User: The target is a DUF3024 domain-containing protein from Bacteroidota: MALEFENEIEIIEVMEGYLINSRPPEEVRNQVDINYKIESQSIIIFEIRPVWDNPSEKMEYNVAKATFVKTENKWKVYWFKSDMKWHTYKPNEKVNNLKEFVKIIEEDKYNCFRG

The starting nanobody is: EVQLLESGGGEVQPGGSLRLSCAASGFELIVFRTSWYRQAPGKQREWVSHINYSGKTNYAESVKGRFTISRDNAKNTLYLQMSSLRAEDTAVYYCARAGGPGPDGPPVWGQGTLVTVKP

Computed backbone of the complex, before any changes:
Amino acid sequence: MALEFENEIEIIEVMEGYLINSRPPEEVRNQVDINYKIESQSIIIFEIRPVWDNPSEKMEYNVAKATFVKTENKWKVYWFKSDMKWHTYKPNEKVNNLKEFVKIIEEDKYNCFRG
Amino acid sequence: EVQLLESGGGEVQPGGSLRLSCAASGFELIVFRTSWYRQAPGKQREWVSHINYSGKTNYAESVKGRFTISRDNAKNTLYLQMSSLRAEDTAVYYCARAGGPGPDGPPVWGQGTLVTVKP
């Protein structure tokens, strides 16, 4: 039995719950929205906003990333800084599960994540 | 110019209440997560509460049930209603806006407002 199948179900449940709690009201989604994507072993949270000098276009802006580290059975946590690069989230570099990841993003104790 | 301006701090007796305000200019509160943080003397700044674009609120365990974050989108103002205040709530309270992409830039902080709970 592949662990990836069970992990995918848990990933979807946690991340869809995050979206329900975190998406803006439909009437402002033209100005800001959020979503997540799965890339290889990573879950990436991003914002969707109009391009600053061309508001008819929208872009995805990276916010946070959790990368699964199989050897440790843990997720490494990253945030996306204004230098347009991923940086290790120093206050809590690894979490045991995606619920802990989402909690870090929702709490944003060090003002590193948009949301 | 993006600014956050806190007010409403002061001295209060234990068990008392205060309401902090944070007037935002240069952006709309509803399109950013906004937060309250506090810093007690000799301690690191700690998160208190935030309100997301969705309107959902979250609180640090130490203030849950005693503090209420809210916003008035028409006045573009964030609030923190503090009740059942304790000595450990003494701190400078800061309003903060989450950072944004591109020219929205890094997180924005207010100057802070002092809350003192007299022993």

How does it sit on the target?

Reply: In CDR1, binder Val31 touches target Gln31 and Val32, while binder Arg33 pairs with target Asp108. In CDR2, Tyr53 nestles among target Pro24, Val32, Ile34 and Gly115, hydrogen-bonding to Glu47. CDR3 lies across target Tyr61 and Arg114. These structures and all binding changes come from a computational model, not from measurement.

User: What does V31L do?

Reply: Predicted affinity increases, making this variant the running best. Like valine, binder Leu31 touches target Gln31 and Val32 and bonds through its backbone to Arg49. The longer side chain may fit better, but the unchanged contacts don't explain the gain.

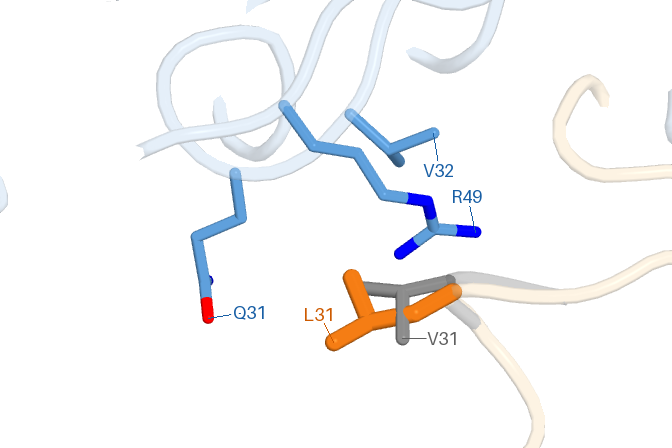
V31L beside target Gln31, Val32 and Arg49, with the old side chain gray, the new one orange and target residues blue. Throughout, dashed lines are the polar contacts of just the one model drawn; the text goes by what most predictions agree on, which may be fewer bonds.

User: What about adding F32Y/R33K/N52Y?

Reply: Predicted binding is essentially unchanged, so the running best stays. Binder Tyr32 still rests against target Arg49. Binder Lys33 keeps the salt bridge to target Asp108 and adds hydrogen bonds to Asn111 and Phe113, while binder Tyr52 takes over arginine's bond to the target Ile105 backbone. Losses at binder His50 and Tyr53 may offset these gains.

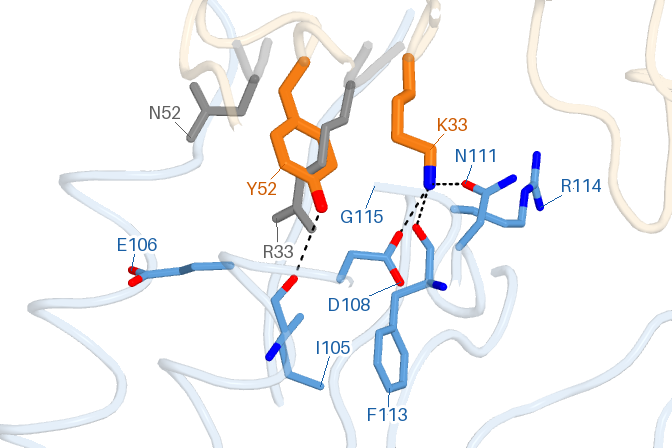
R33K/N52Y near target Ile105, Asp108, Asn111 and Phe113.

User: And Y53E/R97L/P101A?

Reply: It ranks far worse and is dropped. Its placement is too uncertain to read new contacts. Glutamate would replace binder Tyr53's well-packed ring with a negative charge near target Glu47, a plausible cause, though the other mutations may contribute.

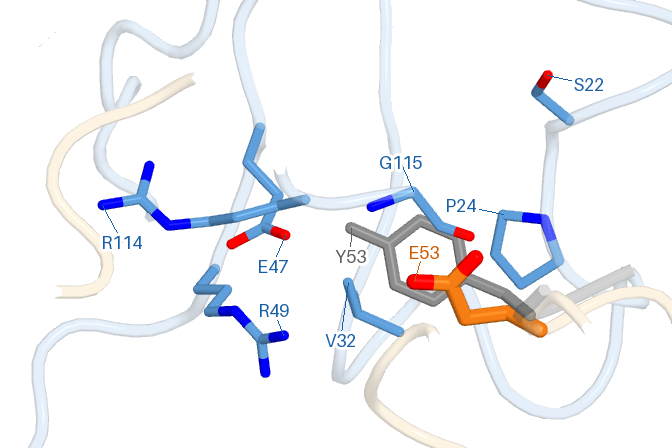
Y53E laid onto the earlier design's pose, near target Pro24, Val32 and Glu47.

User: How does R33K/N52K/A98E fare?

Reply: Predicted binding is greatly improved, and this becomes the running best, retaining V31L. Where binder Asn52 only touched target Gly115, Lys52 also bonds to the target Ile105 backbone and joins binder Lys33 in salt bridges to target Asp108. Binder Lys33, Glu98 and Tyr37 gain hydrogen bonds to target Asn111. This polar network probably helps, but no single mutation can take the credit.

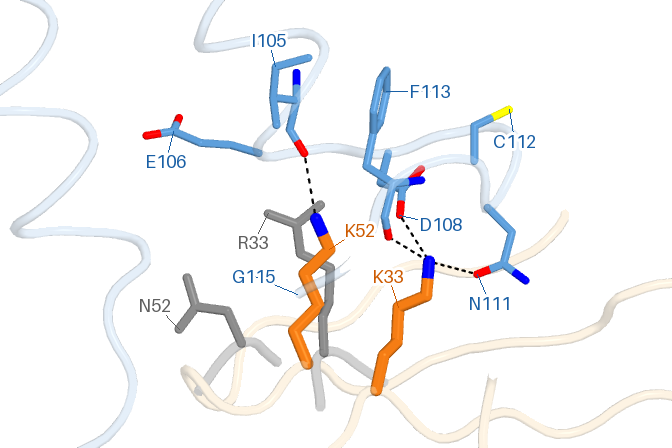
R33K/N52K around target Ile105, Asp108, Asn111 and Gly115.

User: What happens with P101Q/G102A/D104P?

Reply: The variant comes out behind in the prediction. Binder Gln101 loses proline's contacts with target Met84 and Arg114, and replacing binder Asp104 removes salt bridges to target Arg49 and Arg114. New backbone bonds from binder Ala102 to both arginines apparently don't compensate.

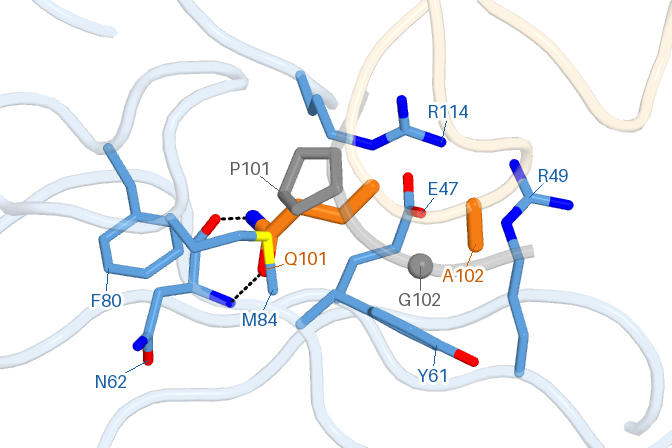
P101Q/G102A beside target Arg49, Tyr61, Phe80 and Arg114.

User: How about H50R/K52N/Y53I?

Reply: Predicted affinity decreases. Binder Asn52 gives up the salt bridge to target Asp108, and binder Arg50 trades a hydrogen bond with target Asn111 for backbone bonds nearby. Binder Ile53 keeps the nonpolar contacts but lacks a hydroxyl for target Glu47. Any of these polar losses could matter.

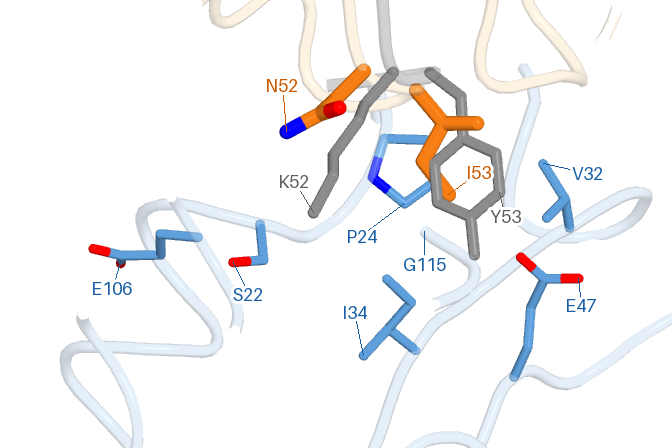
K52N/Y53I near target Pro24, Val32, Glu47 and Gly115.

User: And L31I/S54T/G99R?

Reply: These mutations are expected to hurt. Binder Ile31 and Thr54 keep their predecessors' partners, but binder Arg99 brings positive charge close to target Arg114. Repulsion may contribute, as may binder Ile30 and Tyr53 losing touch with target Pro25 and Ile34, respectively.

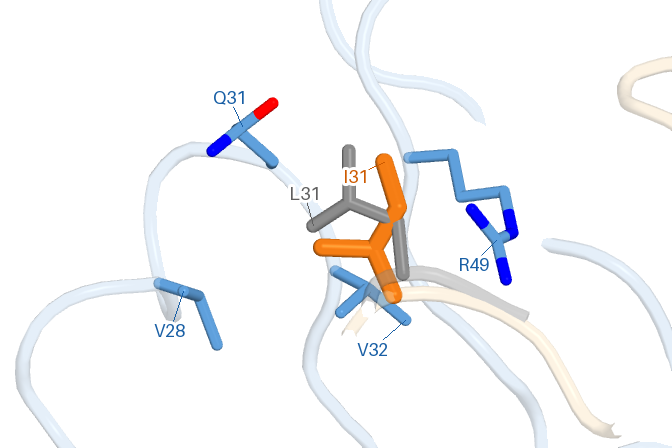
L31I against target Val28, Gln31, Val32 and Arg49.

User: What does L31S/F32Q/K56M do?

Reply: Predicted binding is reduced. Small, polar binder Ser31 loses leucine's packing against target Val28, Gln31 and Val32, while binder Gln32 swaps ring contact with target Arg49 for a hydrogen bond. Binder Met56 adds contact with target Glu106, but the lost CDR1 packing probably outweighs it.

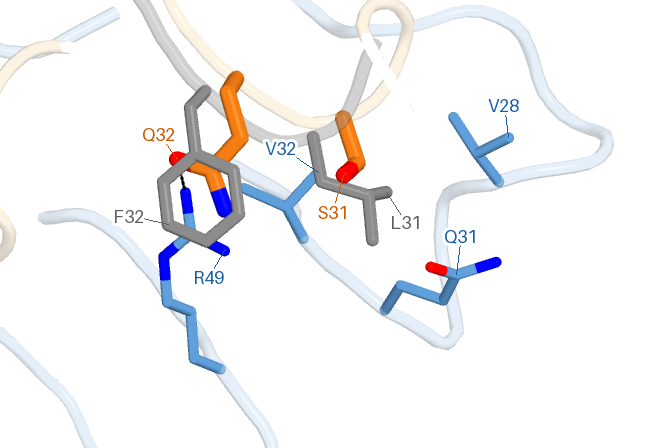
L31S/F32Q beside target Val28, Gln31, Val32 and Arg49.

User: What about S35R/S54G/G100R?

Reply: It ranks worse. Binder Arg35 reaches target Asp108 and Asn111, but binder Lys33 and His50 lose their bonds to that asparagine, suggesting competition for an occupied site. Binder Gly54 loses most contact with target Ser22, and binder Arg100 only grazes target Arg114.

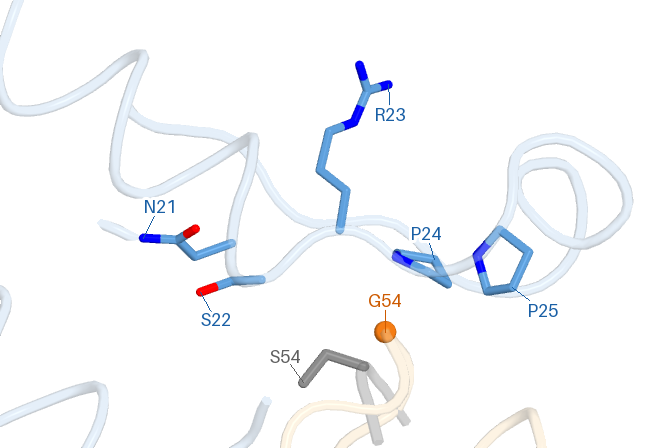
S54G near target Ser22, Arg23 and Pro24.

User: And P106H?

Reply: Predicted affinity holds about level, and the mutation isn't kept. Neither side chain contacts the target consistently. The salt bridge from binder Lys52 to target Asp108 disappears, so losing it need not be costly.

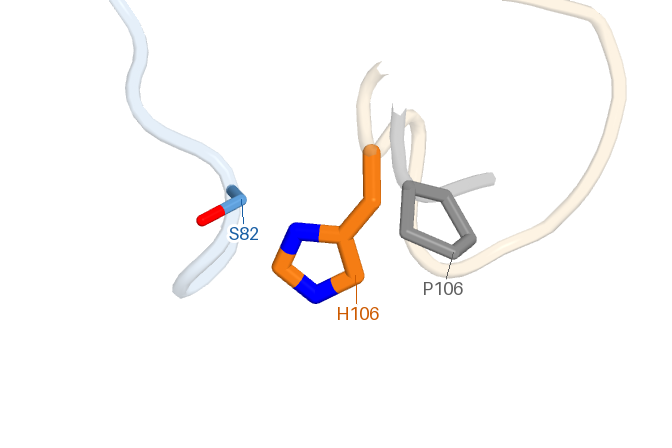
P106H with target Ser82.

User: How does E28P/G99P/P101G fare?

Reply: It falls behind the running best in the prediction. Binder positions 28 and 99 make little contact before or after. Binder Gly101 gains a backbone bond to target Glu47 but abandons proline's packing against Phe80, Met84 and Arg114. Relocating proline and glycine may reshape the loop unfavorably.

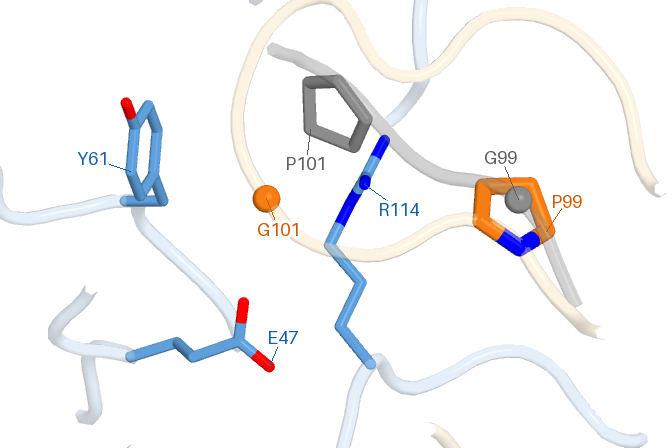
G99P/P101G near target Glu47, Tyr61 and Arg114, with the old binder laid onto the new pose.

User: What about P101Q alone?

Reply: It ranks about the same and isn't carried forward. Binder Gln101 only brushes target Arg49, Tyr61 and Arg114, so proline's closer packing appears dispensable on its own.

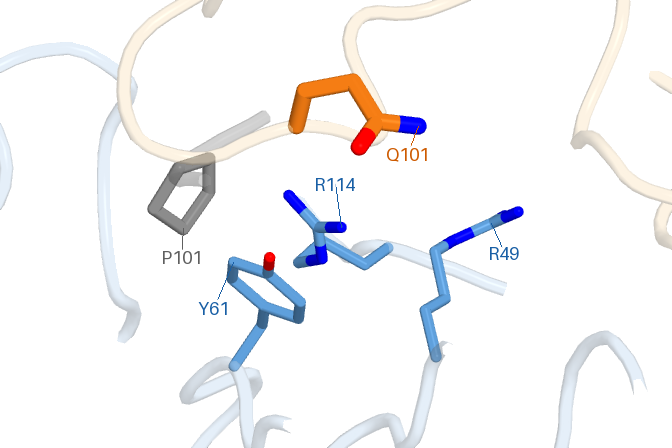
P101Q near target Arg49, Tyr61 and Arg114, with the old binder laid onto the new pose.

User: And G100T?

Reply: Predicted binding is effectively unchanged, so glycine stays. Binder Thr100 skims target Arg49 and Arg114, adding little to glycine's marginal contact, while binder Pro103 shifts from target Tyr61 to Trp52.

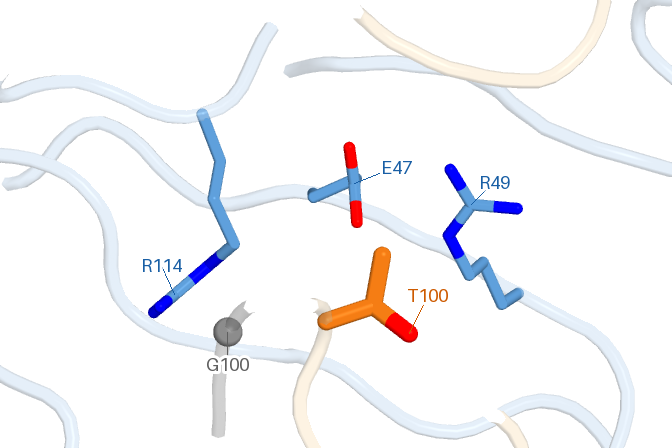
G100T beside target Glu47, Arg49 and Arg114.

User: What does G102A do by itself?

Reply: It is expected neither to help nor to hurt, and is left out. Binder Ala102 forms a backbone hydrogen bond to target Tyr61, which glycine hardly reached, without evident benefit.

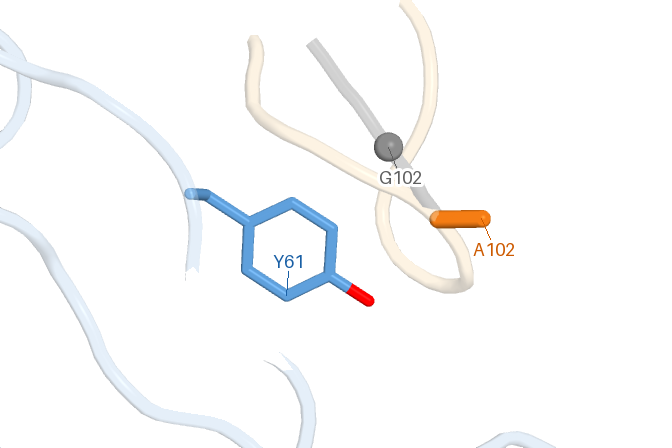
G102A beside target Tyr61.

User: How about Y53D/S54A/K56L?

Reply: Predicted affinity decreases sharply. Binder Asp53 loses tyrosine's packing and puts negative charge beside target Glu47. Binder Ala54 still touches target Ser22, while binder Leu56 loosens contact with target Asn21. As in the Y53E variant, the acid is the likeliest cause, though neither variant isolates it.

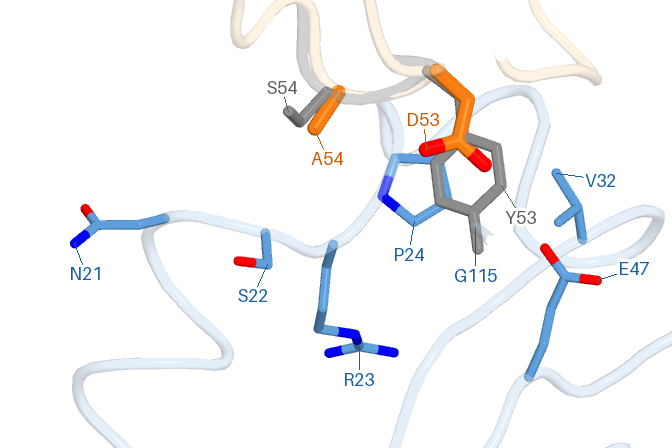
Y53D/S54A near target Ser22, Pro24, Val32 and Glu47.

User: And D104P alone?

Reply: It comes out about even in the prediction and isn't adopted. Binder Pro104 trades salt bridges with target Arg49 and Arg114 for packing against Phe80, Ser82 and Met84, and removes a like charge near Glu47. Thus P101Q, G102A and D104P are each tolerated, although together they rank worse.

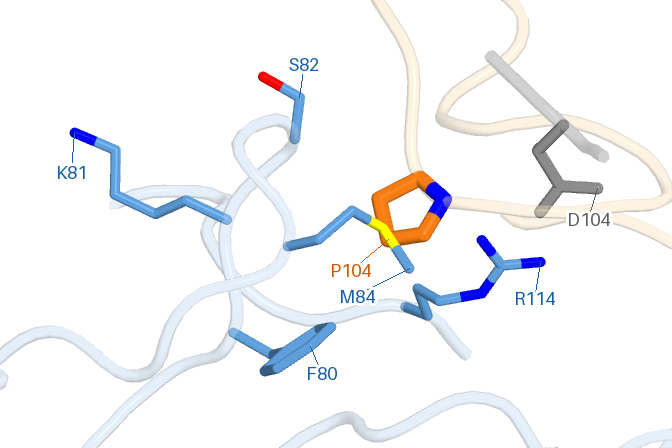
D104P near target Phe80, Ser82, Met84 and Arg114, with the old binder laid onto the new pose.

User: Which design is best overall?

Reply: V31L/R33K/N52K/A98E ranks far better than the start and has a confidently predicted interface. Its sequence is: EVQLLESGGGEVQPGGSLRLSCAASGFELILFKTSWYRQAPGKQREWVSHIKYSGKTNYAESVKGRFTISRDNAKNTLYLQMSSLRAEDTAVYYCAREGGPGPDGPPVWGQGTLVTVKP

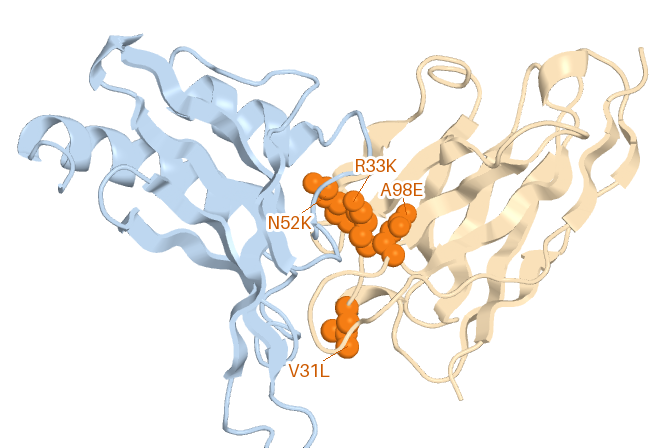
The final complex, with the target pale blue, the binder pale orange and side chains that differ from the start as orange spheres.

User: What does this target want from a binder?

Reply: The predictions favor nonpolar packing around target Val32, with binder Leu31 preferred over valine and binder Tyr53 supplying both a ring and a hydrogen bond to target Glu47. Around target Asp108 and Asn111, they favor binder Lys33, Lys52 and Glu98 as a set, supported by Tyr37 and His50.

Judging from combined mutations, they disfavor an acid at binder position 53, small polar replacements for the CDR1 packing, and extra arginines crowding target Asn111 or facing Arg114. The binder's CDR3 tolerates the single mutations tried between positions 100 and 106, but the predictions favor leaving its prolines and glycines in place over changing several at once.